Student: The target is MOB-like protein phocein: MWRMDKTFHLCICIFRQFCLELNGLAVKLQSECHPDTCTQMTATEQWIFLCAAHKTPKECPAIDYTRHTLDGAACLLNSNKYFPSRVSIKESSVAKLGSVCRRIYRIFSHAYFHHRQIFDEYENETFLCHRFTKFVMKYNLMSKDNLIVPILEEEVQNSVSGESEA

The starting design is an 88-residue minibinder: QSLADRLRELKGMAEEGQRNGFSPAQRHRLLQMLIMLAAKAQQEVMARGDKKKEAKMVEVWDQVEQANDSRNPSNAVSIIEQLLALLQ

This is the structural model for those sequences.
């Protein structure tokens, strides 16, 4: 029990750092991801994601989704309701972190499918998506089925294969 | 056509796909319609102010998001049934 609480607090600290680094990607995306051309948050061109940072889900341009999601994650992590510093971790707090991780991952998906050069340049410099993918798998925050962006380490290790990452 | 009627039609599509398999186009159409109708259902649930249904709607919305993120319609019938119950 006590060691599980410490593990969750470490997980939260790591997640906060990811949110800070994702602001860097968001800044890079602003140069290309404009509300008048990226009017919806999508991964592949046919899959629309609604922004959950509102009272009810809402369509937002992809760059607005990105800012709303990162601002919402920061706000949530400072909330005493879900992440109190001095009490036992509730099952609902773990589930809420999982939901936030899925919403954040859509930022990587959007950048990969719609802003590939920006994604590749940032990823080659930081390995942010790779590190986030390993993090959510380690802490069981996302299922493997949700992790649709190929990570560079697997591509290098499978370089002689004829199959590309999808 | 009421929201509940639209959800019942979508449930029929989901049941058909479970029996016969989903083409990629059918899967996309089903999940895109599920997202949009679930968002409308959440608007109606929030407008009523029933706190128990609001809490349940948050749980159901998470299921909708997971289905959409994984492109997996296997739980669509169950999700739609929960939405219909929330609209009663």
């Amino acid at each position: 029990m006590w060691r599980m609480d410490k593990t969750f607090h470490l997980c939260i600290c790591i997640f906060r750092q990811f949110c800070l680094e994702l602001n860097g990607l968001a800044v890079k995306l602003q140069s290309e991801c404009h509300p008048d051309t990226c009017t919806q948050m999508t991964a592949t061109e046919q899959w629309i994601f609604l922004c959950a940072a509102h009272k009810t889900p809402k369509e937002c341009p992809a760059i607005d989704y990105t800012r709303h999601t990162l601002d919402g994650a920061a706000c949530l992590l400072n909330s005493n309701k879900y992440f109190p510093s001095r009490v036992s971790i509730k099952e609902s707090s773990v589930a809420k972190l999982g939901s936030v991780c899925r919403r954040i991952y859509r930022i990587f998906s959007h950048a990969y499918f719609h802003h590939r050069q920006i994604f590749d340049e940032y990823e080659n410099e930081t390995f942010l998506c790779h590190r986030f993918t390993k993090f959510v798998m380690k802490y069981n925050l996302m299922s493997k089925d949700n992790l649709i962006v190929p990570i560079l380490e697997e591509e290098v290790q499978n370089s002689v294969s004829g199959e590309s990452e999808a | 056509q009421s929201l509940a009627d639209r959800l019942r039609e979508l449930k029929g599509m989901a049941e058909e796909g479970q029996r016969n398999g989903f083409s990629p186009a059918q899967r996309h159409r089903l999940l895109q319609m599920l997202i949009m109708l679930a968002a409308k259902a959440q608007q109606e649930v929030m407008a009523r102010g029933d706190k128990k249904k609001e809490a349940k709607m948050v749980e159901v919305w998470d299921q909708v998001e997971q289905a959409n993120d994984s492109r997996n319609p296997s739980n669509a019938v169950s999700i739609i049934e929960q939405l219909l119950a929330l609209l009663q």

Tutor: Every structure and outcome here comes from computational prediction, with nothing measured in a lab.

Student: In the first round, does E65H make this a weaker binder of the target?

Tutor: Yes, a much weaker one, by prediction. In the starting design, our baseline, E65 sits on the binder's third helix and forms salt bridges with the target's R103 and R106. With histidine there, the binder cannot be placed reliably on the target. Histidine is mostly uncharged at neutral pH, so the likely cost is the lost attraction to those positive arginines.

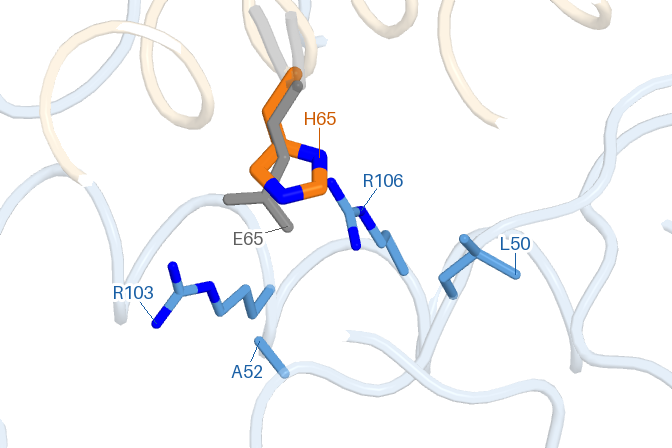
E65H laid onto the baseline's pose, with the old side chain in gray, the new one in orange and target residues L50, A52, R103 and R106 in blue. In every panel, a dashed line is a polar contact in that particular model; only those that persist from model to model count as bonds in the text.

Student: How would you evaluate the effect of R71E on affinity?

Tutor: Predicted affinity decreases sharply. R71, in a binder loop, hydrogen-bonds to the target's T44 and rests against its W47. The variant has no trustworthy bound arrangement. Arginine's long chain and flat, positive tip suit a tryptophan ring, and a shorter, negative glutamate is probably a poor substitute.

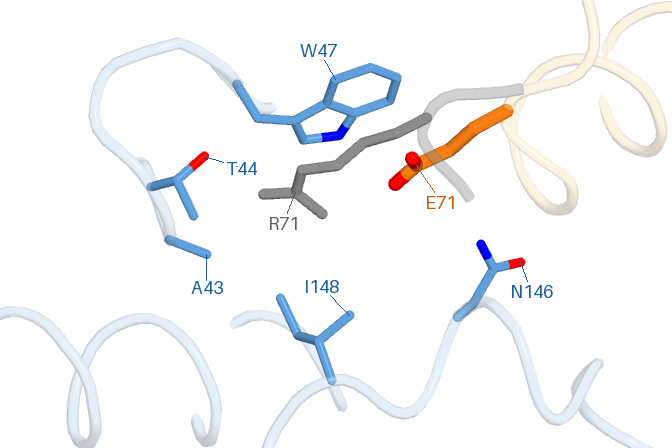
R71E beside target residues T44, W47, N146 and I148.

Student: Is D69Y something I'd regret ordering, binding-wise?

Tutor: Probably; binding is predicted to get far worse. D69, on the binder's third helix, makes a salt bridge with the target's R106. Tyrosine removes the charge and adds a bulky ring. Either could be responsible, since the modelled complex becomes too uncertain to read.

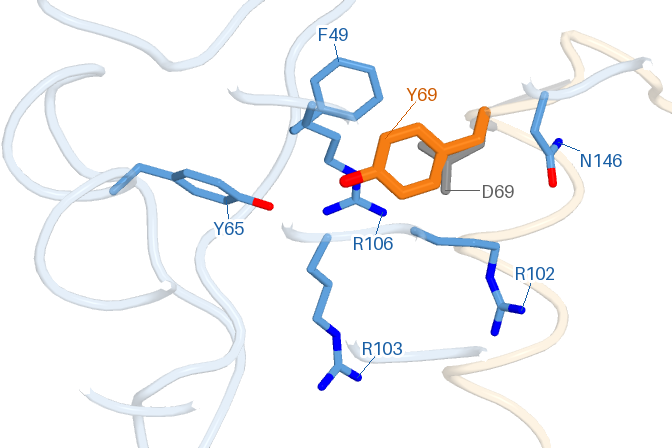
D69Y laid onto the baseline's pose, near target residues F49, R102, R103, R106 and N146.

Student: Is M46V harmful or helpful?

Tutor: Helpful, according to the prediction. M46, on the binder's second helix, lies against T56 in a target loop. Valine keeps that contact and also meets the target's K55. A compact side chain may settle against this loop more readily than a long, flexible methionine. M46V becomes part of the baseline.

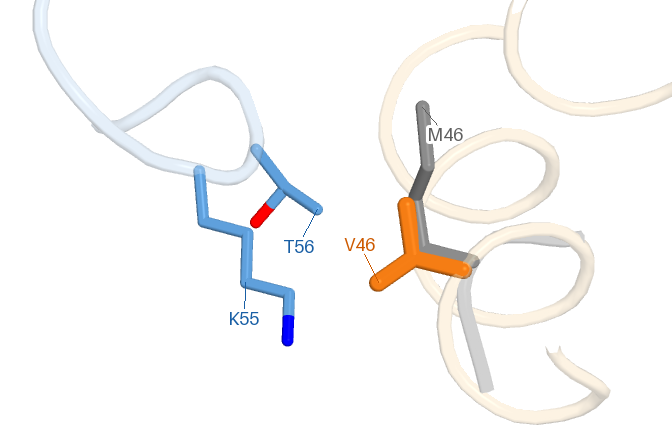
M46V with target residues K55 and T56.

Student: Would you classify binding after R71I as increased, decreased or unchanged?

Tutor: Greatly decreased, as modelled. The baseline's R71 leans on the target's W47, whereas the isoleucine variant finds no dependable placement. Hydrophobic character alone seems insufficient beside this tryptophan, which may need arginine's reach or its charge.

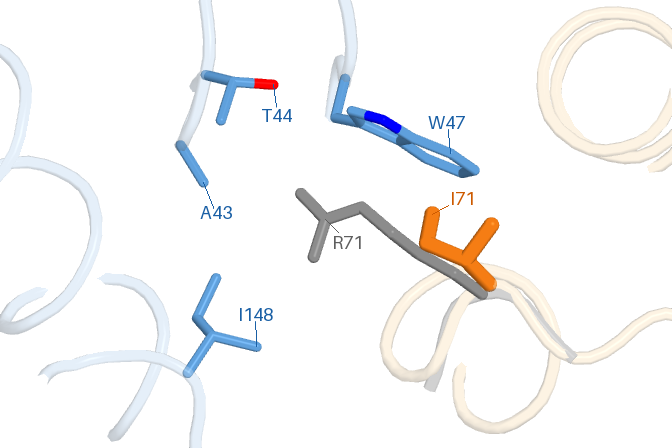
R71I overlaid on the baseline's pose, with target residues T44, W47 and I148.

Student: What is the expected affinity change for D62L?

Tutor: A large predicted decrease. From the binder's third helix, D62 hydrogen-bonds to the target's S99 and forms a salt bridge with its R102. Leucine branches much as aspartate does, but its side chain can make neither interaction. That probably explains why the binder's position on the target becomes uncertain.

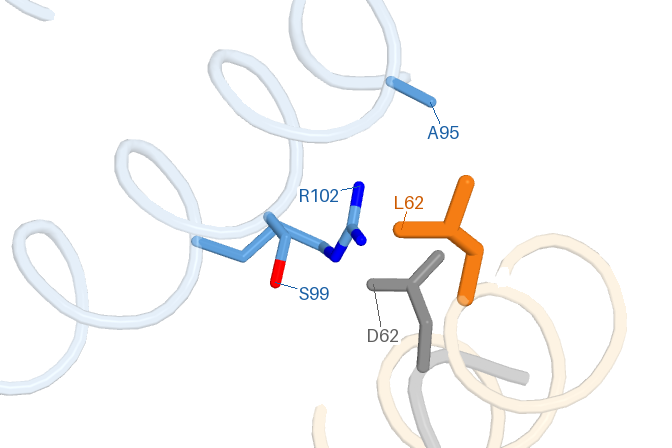
D62L with target residues A95, S99 and R102.

Student: I was wondering whether Q42T weakens binding.

Tutor: Yes, the variant is predicted to bind far more weakly. Q42, on the binder's second helix, nestles against the target's P57. Threonine is shorter and branches next to the backbone, so it might fall short of the proline or suit the helix less well. No reliable complex emerges to settle the question.

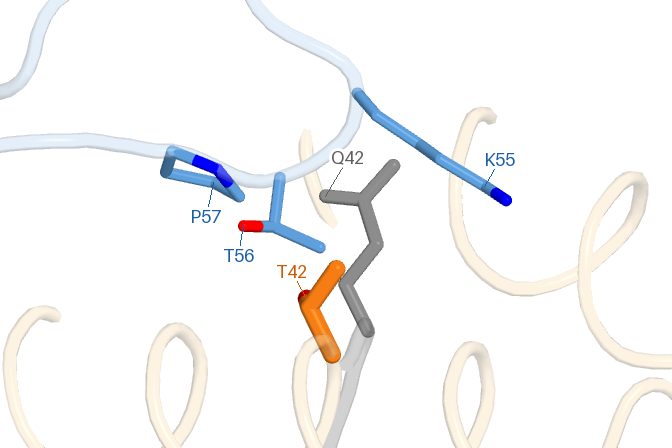
Q42T with target residues K55, T56 and P57.

Student: What effect does I35L have on affinity?

Tutor: Computed affinity increases greatly. Position 35, on the binder's second helix, contacts the target's L50 both before and after the mutation. Elsewhere, the binder's D69 gains a contact with the target's R102. Leucine is the same size as isoleucine but branches one carbon farther out, which may fit L50 better and generally suits helices. The contacts alone don't explain so large a gain. I35L joins M46V in the baseline.

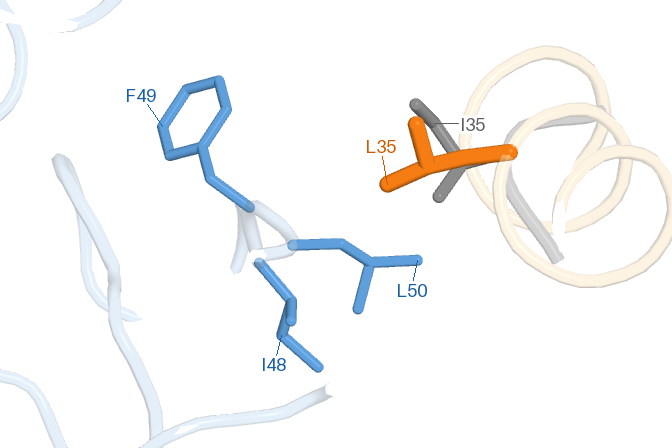
I35L with target residues I48, F49 and L50.

Student: Would I regret ordering E65I?

Tutor: Probably; modelled binding gets much worse. Isoleucine cannot replace the salt bridges from the binder's E65 to the target's R103 and R106, and the variant has no convincing binding mode. As with histidine, the simplest reading is that these arginines need a negative partner.

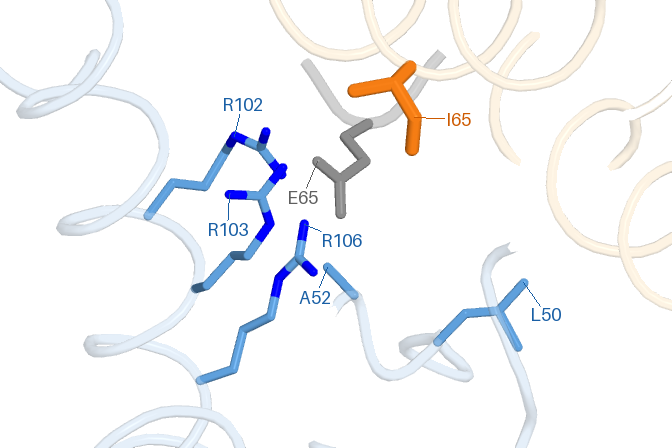
E65I among target residues L50, A52, R102, R103 and R106.

Student: Does R71P help or harm?

Tutor: It does severe harm, going by the prediction. The baseline has R71 against the target's W47, but with proline the whole placement is in doubt. Proline lacks arginine's length and charge, and it also restricts the backbone, so it may reshape the binder's loop as well.

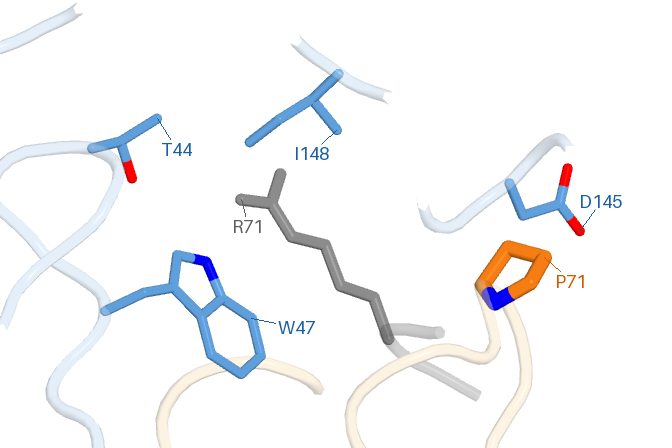
R71P laid onto the baseline's pose, with target residues T44, W47, D145 and I148.

Student: Is binding increased, decreased or unchanged with L35P?

Tutor: Predicted binding is decreased, by a lot. Where the binder's L35 sat against the target's L50, proline only grazes it. The binder's Q32 also loses its hydrogen bond to the backbone of target I48, and the binder's D69 loses its close contact and salt bridge with target R102. Proline has no backbone NH for helical hydrogen bonding, so a distorted second helix could account for these more distant losses.

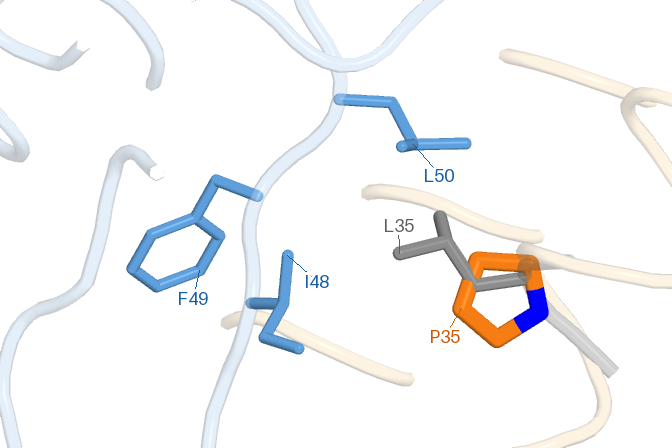
L35P with target residues I48, F49 and L50.

Student: What affinity change should I expect from A39L?

Tutor: Expect a steep decrease. A39, on the binder's second helix, only brushes the target's L50 and P57. That might look like a gap worth filling, yet the leucine variant cannot be positioned with any certainty. The space is probably too tight for the larger side chain.

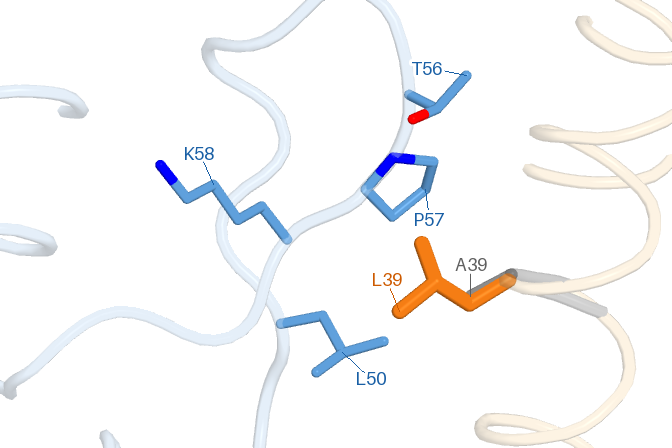
A39L overlaid on the baseline's pose, with target residues L50, T56, P57 and K58.

Student: Could you tell me whether D62A makes a weaker binder?

Tutor: Yes, far weaker in the prediction. The hydrogen bond to the target's S99 and the salt bridge with its R102 both disappear, and alanine makes no consistent contact in their place. The binder's Q66 loses touch with R102 too. Since both a small and a larger nonpolar residue fare badly at position 62, the missing carboxylate is the likely cause.

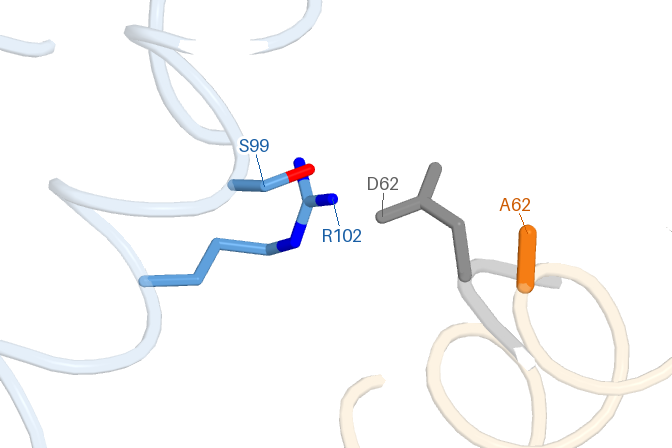
D62A with target residues S99 and R102.

Student: How do you assess the effect of R71A on affinity?

Tutor: Modelled affinity falls a long way. Alanine removes most of the binder side chain that lay against the target's W47, and no credible bound arrangement remains. Alanine is unlikely to clash with anything, which suggests that the glutamate, isoleucine and proline variants also suffer from losing the arginine itself.

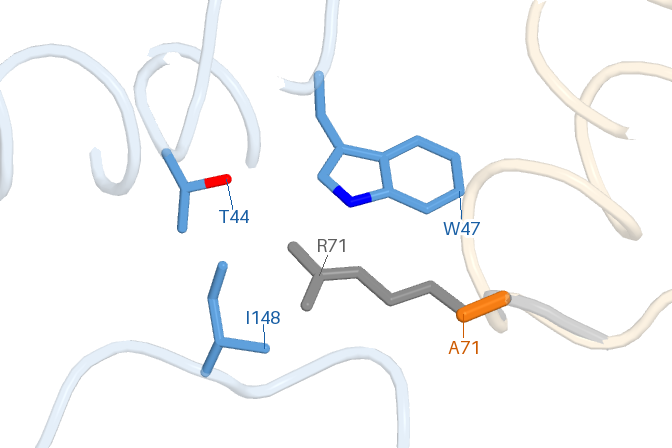
R71A laid onto the baseline's pose, with target residues T44, W47 and I148.

Student: As far as binding goes, is Q43E an order I'd regret?

Tutor: Not really; predicted binding is about the same. Q43, on the binder's second helix, touches the target's T56, and so does glutamate. The two have nearly the same shape, and this contact appears indifferent to the added charge. The baseline keeps Q43.

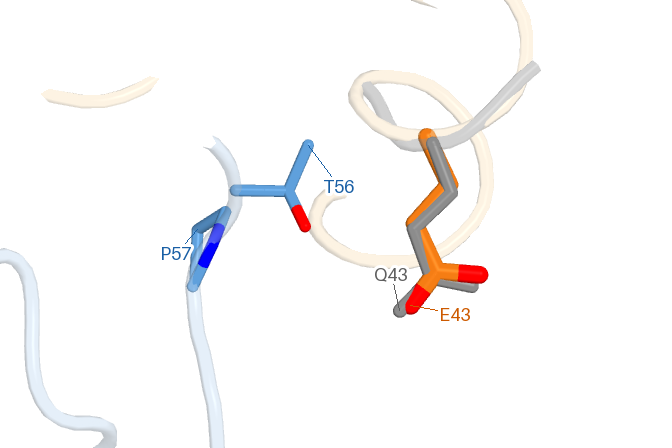
Q43E with target residues T56 and P57.

Student: Is A38G a harmful mutation or a helpful one?

Tutor: Helpful, as computed. Neither alanine nor glycine at this position on the binder's second helix makes a lasting contact with the target. Farther away, the binder's R71 gains a hydrogen bond to the backbone of target D145. Glycine usually destabilizes helices, though here it might allow a small adjustment in how the binder sits. The local contacts offer no explanation. A38G is carried into the baseline.

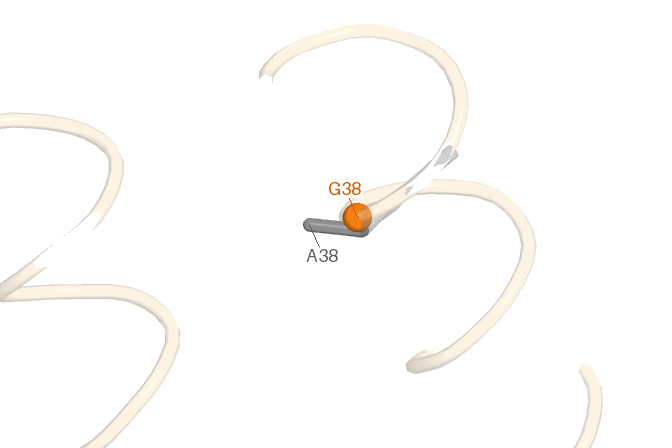
A38G, with no target residue close enough to be drawn.

Student: How would you classify binding with E65K: increased, decreased or unchanged?

Tutor: Strongly decreased, the prediction says. Lysine puts a positive charge where the binder's E65 paired with the target's R103 and R106, and the complex is no longer well defined. Repulsion may contribute, but histidine and isoleucine suggest that losing the negative charge is damaging enough.

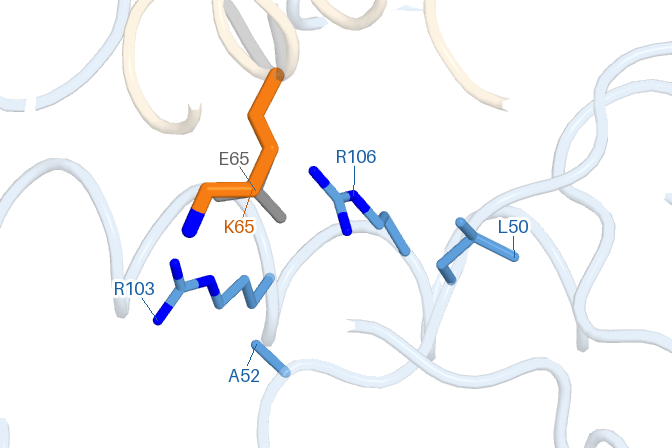
E65K overlaid on the baseline's pose, with target residues L50, A52, R103 and R106.

Student: What change in affinity is expected for L35F?

Tutor: A large decrease is expected. The binder's L35 fits against the target's L50, while the phenylalanine variant yields no dependable placement. The ring is hydrophobic but probably too big and rigid for this spot. Taken with isoleucine and proline, it points to a position that is selective about shape.

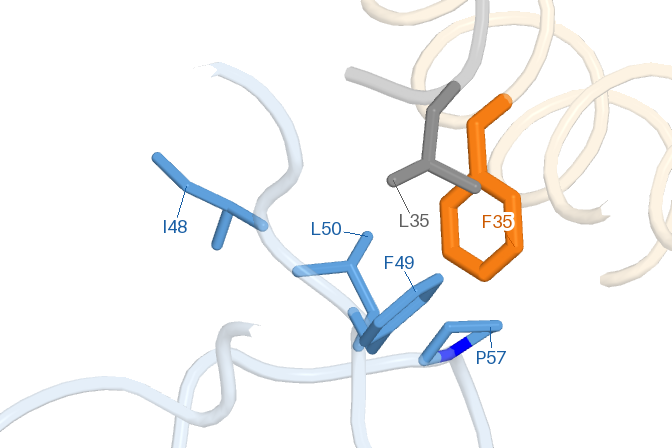
L35F with target residues I48, F49, L50 and P57.

Student: Which design comes out best overall?

Tutor: The one carrying I35L/A38G/M46V. It is predicted to bind far better than the starting design, and its interface is modelled with confidence. Its sequence is: QSLADRLRELKGMAEEGQRNGFSPAQRHRLLQMLLMLGAKAQQEVVARGDKKKEAKMVEVWDQVEQANDSRNPSNAVSIIEQLLALLQ

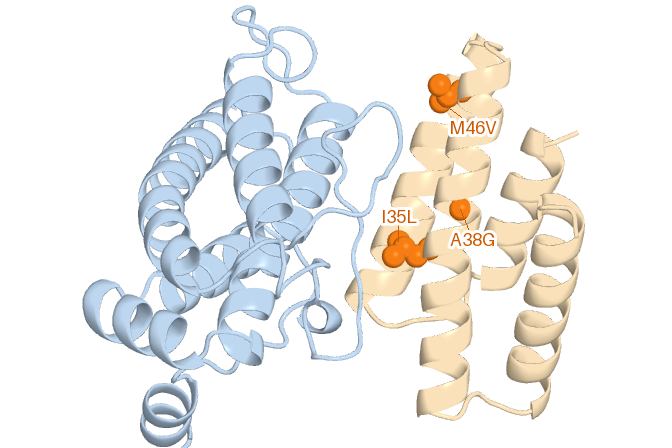
The whole final complex, with the target in pale blue, the binder in pale orange and the I35L/A38G/M46V positions as orange spheres.

Student: So what does this target want from a binder?

Tutor: The predictions favor acidic side chains on the binder's third helix, facing the target's arginine-rich helix. Binder D62 pairs with target S99 and R102, binder E65 with target R103 and R106, and binder D69 with target R102 and R106. They also favor arginine at binder position 71, where it lies against the target's W47 and reaches the backbone of its D145.

Along the target's loop from W47 to P57, shape seems to matter most. The binder does best with leucine at 35 against target L50, a small alanine at 39 and glutamine at 42 beside target P57, and valine at 46 against target T56. Binder position 43 accepts glutamine or glutamate, and glycine is preferred to alanine at 38, for unclear reasons. The binder's H28, L31, Q32, M36, W61, Q66 and N68 also contact the target, but no round tests them.

The changes to avoid, on these predictions, are removing the negative charge at binder positions 62, 65 or 69, replacing R71, putting proline or phenylalanine at 35, enlarging A39 to leucine, and shortening Q42 to threonine.